A phenylalanine sits toward one end of a mostly helical site on the target, an HPt domain-containing protein from Alphaproteobacteria. Beside it runs a strip of aliphatic side chains, bordered by acidic and basic ones.

The target sequence, which may be one domain of the protein: MKVRLSLNQRYGVYLENDPMPHHPSPIDHTHLDNFTGGDKALQDEVIDIFIKNAPNYFAALETSSPQDWRTALHRLKGAARSIGAKPLALLAQTAEKAEPKDYEAHRCALRQEIARLKSTIAR

The starting binder, 63 residues long: NDEEEEERKERDRRFRELIIKLIRLLREFEASDDPEAKEREEYLADLIIEVIAAWVRAREEDD

A model of the two together, with the target as the first chain:
Amino acid sequence: MKVRLSLNQRYGVYLENDPMPHHPSPIDHTHLDNFTGGDKALQDEVIDIFIKNAPNYFAALETSSPQDWRTALHRLKGAARSIGAKPLALLAQTAEKAEPKDYEAHRCALRQEIARLKSTIAR
Amino acid sequence: NDEEEEERKERDRRFRELIIKLIRLLREFEASDDPEAKEREEYLADLIIEVIAAWVRAREEDD
């Protein structure tokens, strides 16, 4: 019998009874299945549209105006939630409340997450 | 309630059909050489995502 040390135990994650990995996928496919009725082609189209439209959301983040910042992130949060991109939506929700001195750090975190989402889809 | 369940199924079918039609239209704009089609593409893509968001919100309110 082989014994494998789980990443959860090595890195101190408290999910002792959870046999599942704890690294969330960029997109919750159960979410997409629920509203598309299991239509995989429709799911792929919706994700593709979000990815192609993402530069517009990120262009709006190139602002120093707190009002424009909050508006842009509120829209990004809604769009991310619509396709089940829960990690991206959470990052947008956090960034929505940020002060201007922290905008660039939040832009960087958001860019990293969208890149992770794109690499999962691109295969 | 059977009547409420049928209304939810019909709503979801109508949303899905609308989204499919809008995506088909978006693909026609993408194939066009018309420069004005580019602005319509961006507007339509944003509209599709907003319609999906509204649909997701409606489903969450069913509970």

All structures here are models and all effects on binding are predictions drawn from them, with nothing measured. The binder lays two helices across the site, meeting target Phe35, Leu42 and Ile49 in the interior and reaching Glu45, Asp48 and Arg75 at the rim. Both chains have an Ile49, so it pays to watch which is meant. The starting binder is our first working design.

The first trial is Ile49→Val in the binder's second helix, where the isoleucine lies against target Ile49, Phe50, Asn53, Tyr57 and Ala79. Predicted affinity falls. Valine keeps only Ala79, so being one carbon shorter probably leaves it unable to span this largely hydrophobic hollow.

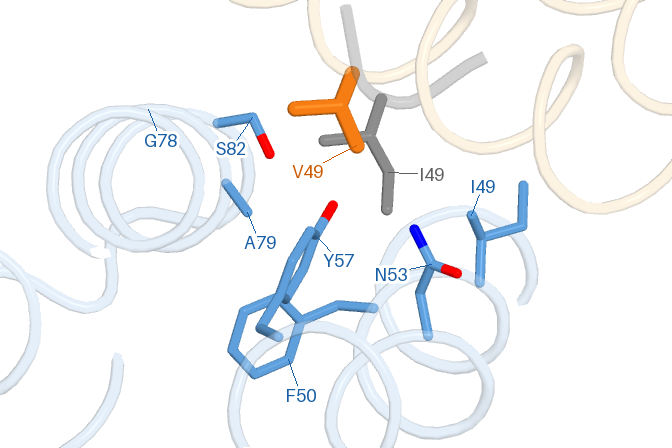
Binder Ile49→Val near target Ile49, Phe50, Tyr57 and Ala79, with the old side chain gray, the new one orange and target residues blue. Dashes in these pictures mark polar contacts in a single prediction; the text follows the consensus of the predictions, so the two can differ.

Next come Arg27→Met and Arg59→Leu. Arg27, in the first helix, forms salt bridges with target Glu45 and Asp48, close to Lys52; Arg59, in the second, hydrogen-bonds to the target's Asn34 backbone and rests on Phe35. The pair scores far below the working design, and the binder cannot be placed reliably. Losing polar anchors at both ends of the site could explain this, though their shares cannot be separated.

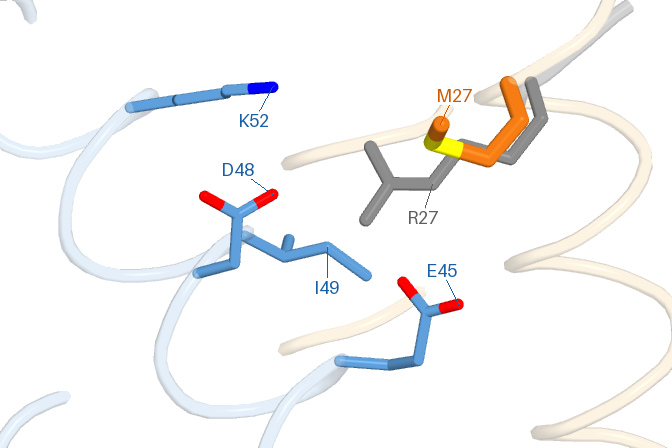
Binder Arg27→Met, laid onto the earlier design's pose, near target Glu45, Asp48 and Lys52.

The third trial combines Ile20→Leu, at a first-helix contact with target Leu42, and Glu60→Ala, which has no regular partner. Predicted affinity is essentially unchanged, and neither is kept. Leucine only grazes Leu42, and binder Arg16 loses target Thr36, so this edge seems to tolerate some looseness.

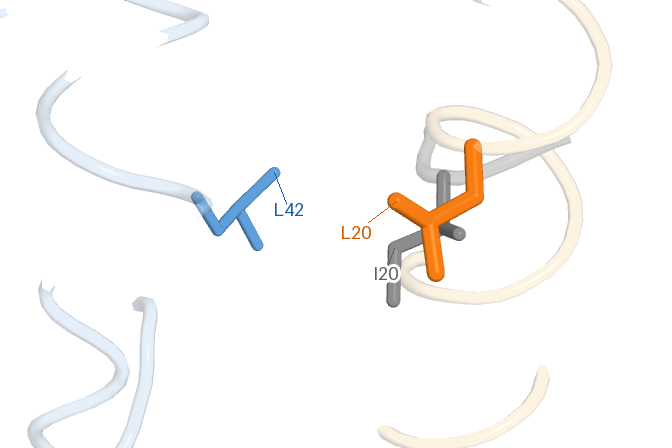
Binder Ile20→Leu beside target Leu42.

Arg16→Ala, Leu26→Gln and Arg59→Asn are tried together. In the first helix, Arg16 lies over target Thr36 and Leu42 and Leu26 meets target Ile49, while Arg59 holds the target's Asn34 and Phe35. The set is predicted to impair binding severely, and no dependable pose emerges. Shortening two long side chains and making a hydrophobic contact polar may simply remove too much at once.

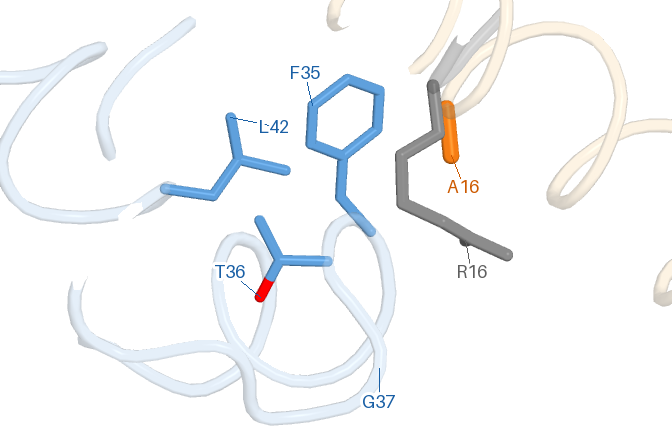
Binder Arg16→Ala near target Phe35, Thr36, Gly37 and Leu42.

Arg27→Tyr comes with Glu30→Leu, replacing the partner of target Glu45 and Asp48 and a glutamate that just brushes target Lys52. Predicted affinity falls sharply, again without a trustworthy placement. Neither tyrosine nor the earlier methionine can form a salt bridge, which suggests that this acidic patch needs a positive charge, although Arg27 is never replaced alone.

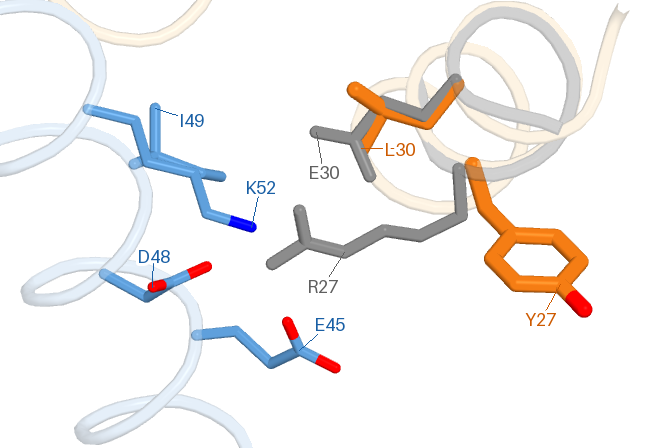
Binder Arg27→Tyr and Glu30→Leu, laid onto the earlier design's pose, near target Glu45, Asp48 and Lys52.

Ile48→Leu alters a second-helix residue resting on target Ile49. It scores level with the working design and is not adopted. Leucine makes the same contact, though binder Ile49 loses target Asn53; either aliphatic shape apparently serves here.

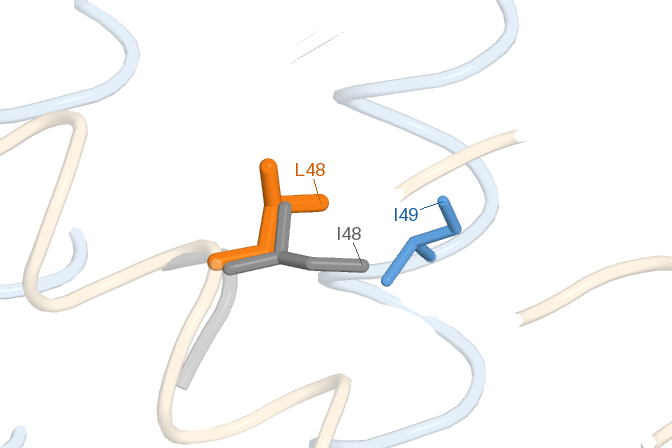
Binder Ile48→Leu against target Ile49.

Farther along that helix, Val56→Thr replaces a valine lying against target His31 and Ser82. This is predicted to boost binding and gives a new working design. Threonine is close to valine in shape, and it stays against His31 while adding a hydrogen bond to it, the likely source of the gain. Binder Trp55 also picks up target Asn34. The gain comes despite lost contacts with target Ser82 and Asn53 and the loss of binder Arg59's backbone hydrogen bond.

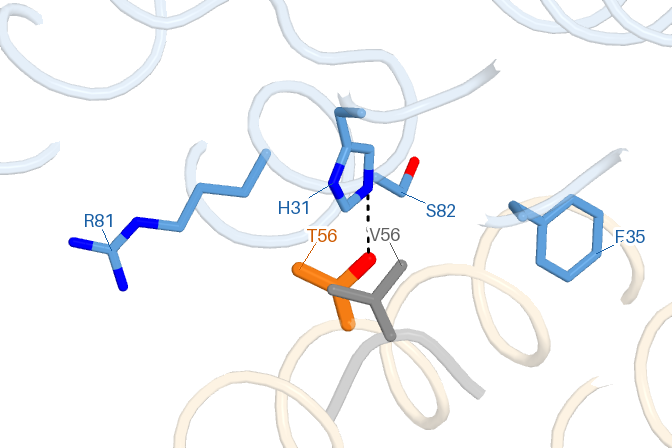
Binder Val56→Thr among target His31, Phe35, Arg81 and Ser82.

With Thr56 in place, the next trial is Phe15→Val, Arg16→Gln and Glu50→Leu. Phe15 has no consistent contact. Arg16 now hydrogen-bonds to the target's Phe35 backbone as well as covering Thr36 and Leu42, and Glu50 pairs with target Arg75. The combination is expected to hurt. Val15 skims Phe35, Gln16 only skims Phe35, Thr36 and Gly37, and Leu50 finds no partner. Trading two polar interactions for glancing contacts is a plausible cause.

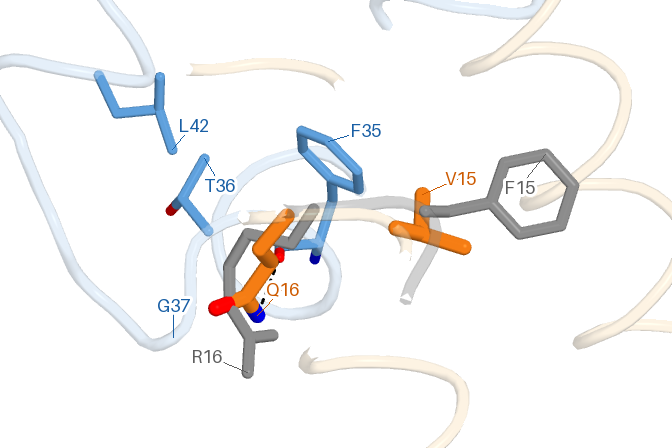
Binder Arg16→Gln and Phe15→Val near target Phe35, Thr36, Gly37 and Leu42.

Ile49→Ser and Trp55→Asn change the residue seated against target Ile49, Phe50 and Ala79 and the second-helix ring covering target Asn34 and Phe35. Together they score below the working design. Ser49 hydrogen-bonds to target Asn53, as does the backbone of binder Ala45, but Asn55 hardly reaches Phe35. The new bonds and some extra packing elsewhere presumably cannot repay the lost hydrophobic burial.

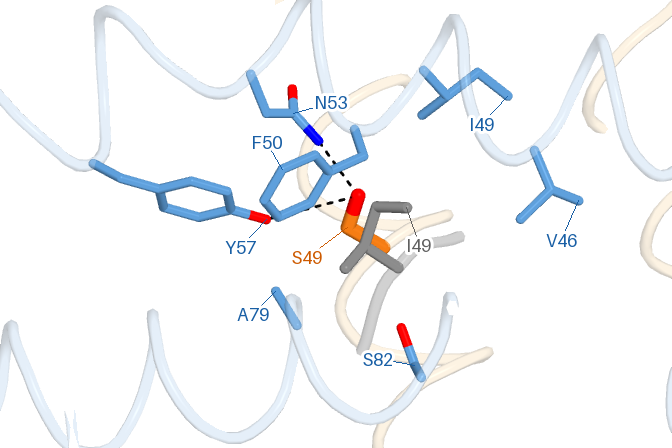
Binder Ile49→Ser near target Ile49, Phe50, Asn53 and Ala79.

Ile48→Phe puts an aromatic ring where the isoleucine meets target Ile49. The replacement is predicted to diminish binding. The ring reaches target Val46 as well, but the two Ile49 residues part and binder Glu50 loses its salt bridge to target Arg75. Since leucine is tolerated, the ring's bulk probably disturbs the fit of its neighbors.

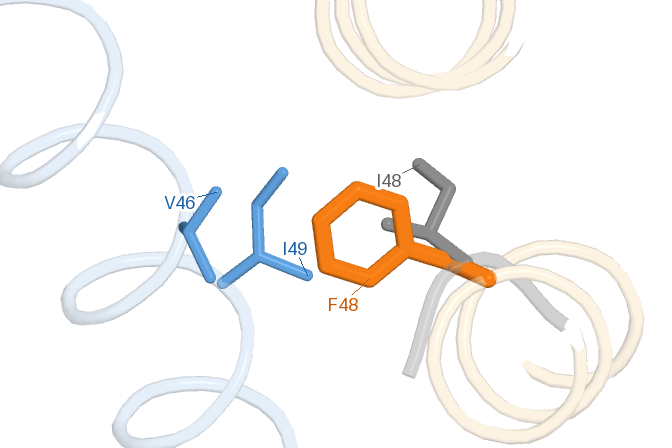
Binder Ile48→Phe beside target Val46 and Ile49.

Asp12→Asn neutralizes a first-helix residue with no lasting target contact. Predicted affinity holds about steady, and the working design stays as it is. Asn12 hydrogen-bonds to the target's Asn34 backbone and binder Phe15 settles on Phe35, but binder Arg16 gives up its bond to the Phe35 backbone. The gains and the loss may cancel.

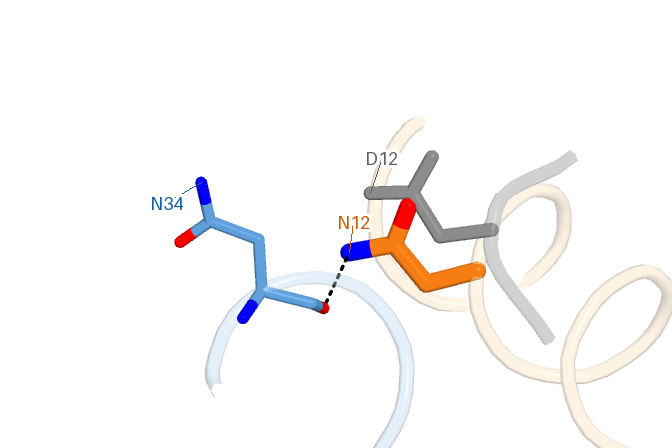
Binder Asp12→Asn near target Asn34.

The twelfth trial makes Phe15→Tyr, Ile20→Ser and Ile49→Met. Phe15 has no fixed partner, Ile20 sits on target Leu42, and binder Ile49 meets target Ile49, Phe50 and Ala79. Predicted affinity falls. Methionine keeps all three partners, Tyr15 gains none, and Ser20 scarcely reaches Leu42. Elsewhere, binder Thr56 loses its hydrogen bond to His31 and Glu50 its salt bridge, while a backbone bond to target Ser82 appears. The losses could account for the result, but no single replacement can be blamed.

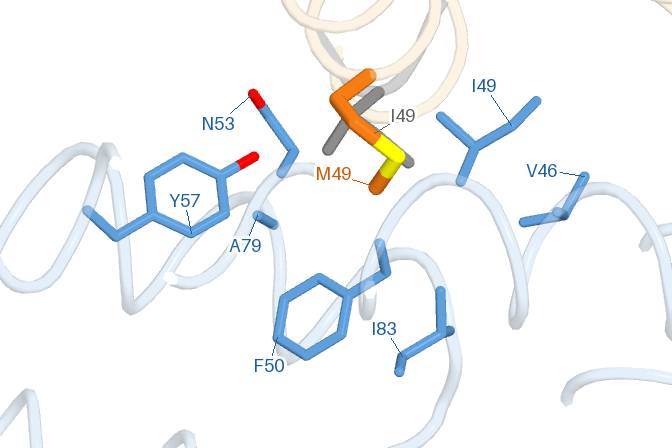
Binder Ile49→Met among target Ile49, Phe50, Tyr57 and Ala79.

Asp12→Asn returns alongside Ile19→Val and Ile52→Leu. Asp12 has no regular contact, while the isoleucines meet target Phe35 from the first and second helices, Ile52 also touching Val46 and Ser82. This variant scores above the working design, and all three replacements are carried forward. Val19 and Leu52 both stay on Phe35, Leu52 keeps Ser82, and Asn12 just grazes Asn34. Binder Arg16 now lies against Phe35 too, and binder Ile49 reaches target Asn53 and Tyr57. Because Asn12 alone made little difference, a better fit around the phenylalanine seems likely, though neither aliphatic replacement is tested separately.

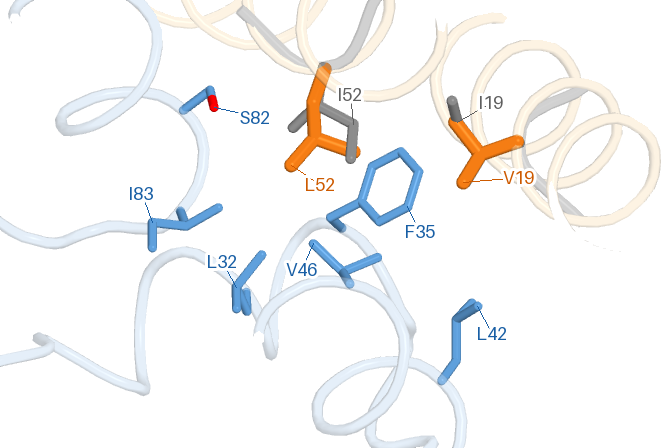
Binder Ile52→Leu and Ile19→Val around target Phe35, with Leu42, Val46 and Ser82 nearby.

Arg16→Ile replaces the side chain that bonds to the target's Phe35 backbone and stretches over Phe35, Thr36 and Leu42. It is expected to hurt binding. Isoleucine retains only the packing against Phe35. Taken with the alanine and glutamine variants, this single replacement suggests that the position benefits from arginine's combination of reach and hydrogen bonding.

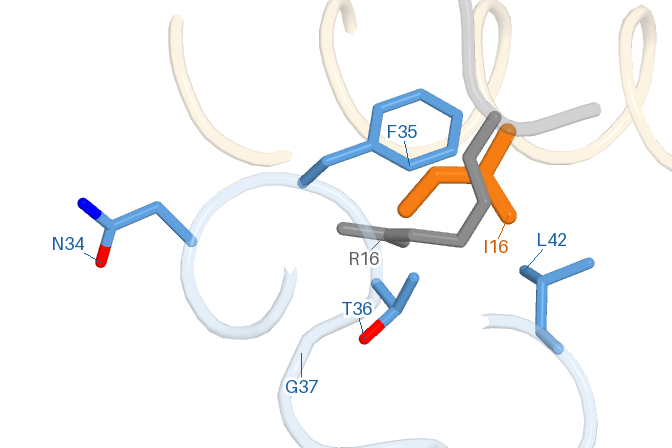
Binder Arg16→Ile near target Phe35, Thr36 and Leu42.

Glu7→Arg is paired with Ala45→Arg. Glu7, in the first helix, makes no sustained contact, and Ala45, in the second, touches target Asn53. The pair is predicted to improve binding and becomes the working design. Arg7 also lacks a partner, whereas Arg45 lies along target Ile49 and Lys52. Its long aliphatic stem may add useful packing, even though binder Arg27 again sits near the positive Lys52 and binder Ile49 loses Asn53 and Tyr57. An effect of the charge reversal at position 7 cannot be excluded.

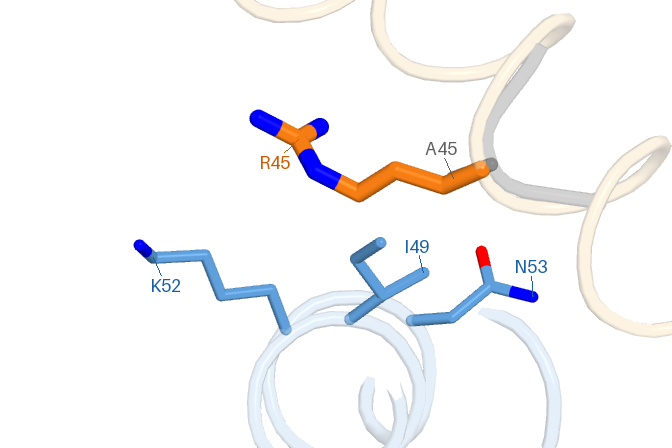
Binder Ala45→Arg near target Ile49, Lys52 and Asn53.

Glu50→Asp and Trp55→Gln follow. By now Glu50 only brushes target Arg75, while Trp55 spreads across target His31, Asn34 and Phe35. The variant scores below the working design. Asp50 forms a salt bridge with Arg75 and binder Asp46 gains a hydrogen bond to target Asn53, but Gln55 keeps only Phe35. As with asparagine earlier, losing the broad indole surface may outweigh the polar gains.

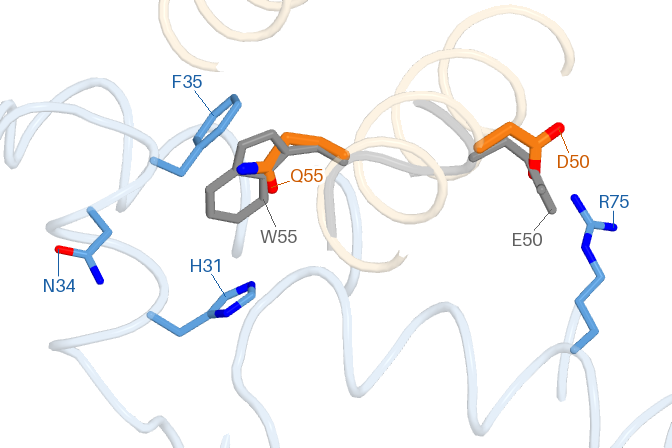
Binder Trp55→Gln and Glu50→Asp with target His31, Asn34, Phe35 and Arg75.

Another trial joins Phe15→Gly, Asp46→Ala and Ile49→Ser. Phe15 lightly touches target Phe35, Asp46 in the second helix forms a salt bridge with target Arg75, and binder Ile49 sits against target Ile49, Phe50 and Ala79. Predicted affinity falls, so none is retained. Gly15 has no partner, Ala46 only grazes Asn53, and Ser49 hydrogen-bonds to Tyr57. The lost packing and salt bridge are both plausible causes, and glycine may also loosen the helix.

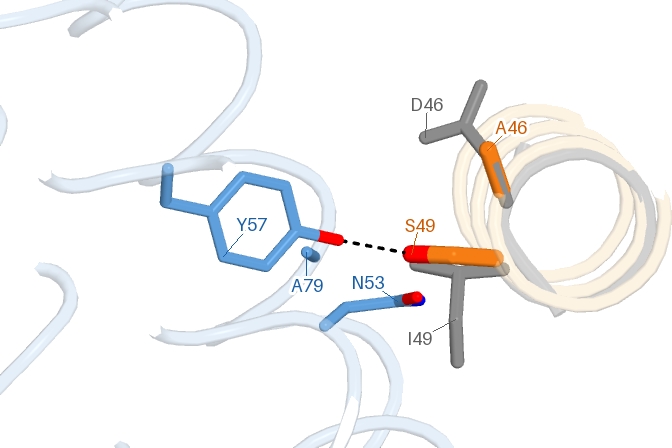
Binder Ile49→Ser and Asp46→Ala, with the old binder laid onto the new pose, near target Asn53, Tyr57 and Ala79.

The best design overall carries Glu7→Arg, Asp12→Asn, Ile19→Val, Ala45→Arg, Ile52→Leu and Val56→Thr. It scores far above the starting binder, and its interface is modelled with confidence.

Its sequence: NDEEEERRKERNRRFRELVIKLIRLLREFEASDDPEAKEREEYLRDLIIEVLAAWTRAREEDD

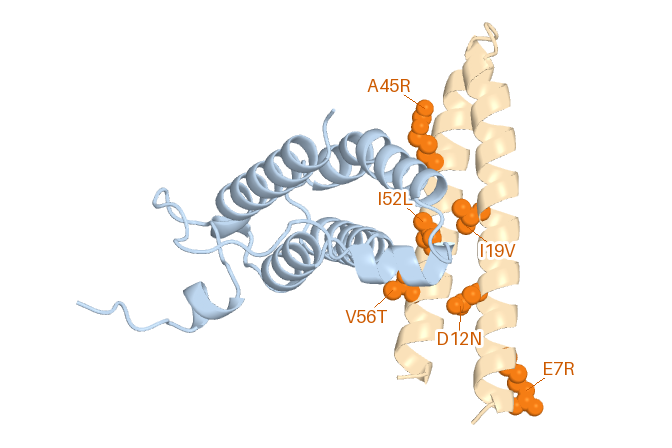
The final complex, with the target pale blue, the binder pale orange and the side chains that differ from the start as orange spheres.

The predictions favor a well-fitted hydrophobic center. Binder Val19, Leu52 and the broad ring of Trp55 surround target Phe35, while Ile20 covers target Leu42. Binder Ile23, Leu26, the stem of Arg45 and a medium aliphatic residue at 48 lie on target Ile49. At binder position 49 they favor isoleucine, which is long enough to reach target Phe50 as well as Ala79.

At the rim they favor specific polar partners: Arg16 for the target's Phe35 backbone, Thr56 for His31, Arg27 for Glu45 and Asp46 for Arg75, with Arg59 beside His31 and Asn34. The case for the first two rests on single replacements, and that for the others on contacts and combined changes. On this evidence, avoid a shorter side chain at binder position 49, an aromatic ring at 48, loss of the arginines at 16 and 27, and small polar residues at 49 or 55, since variants that trade packing there for new polar contacts are predicted to bind less well.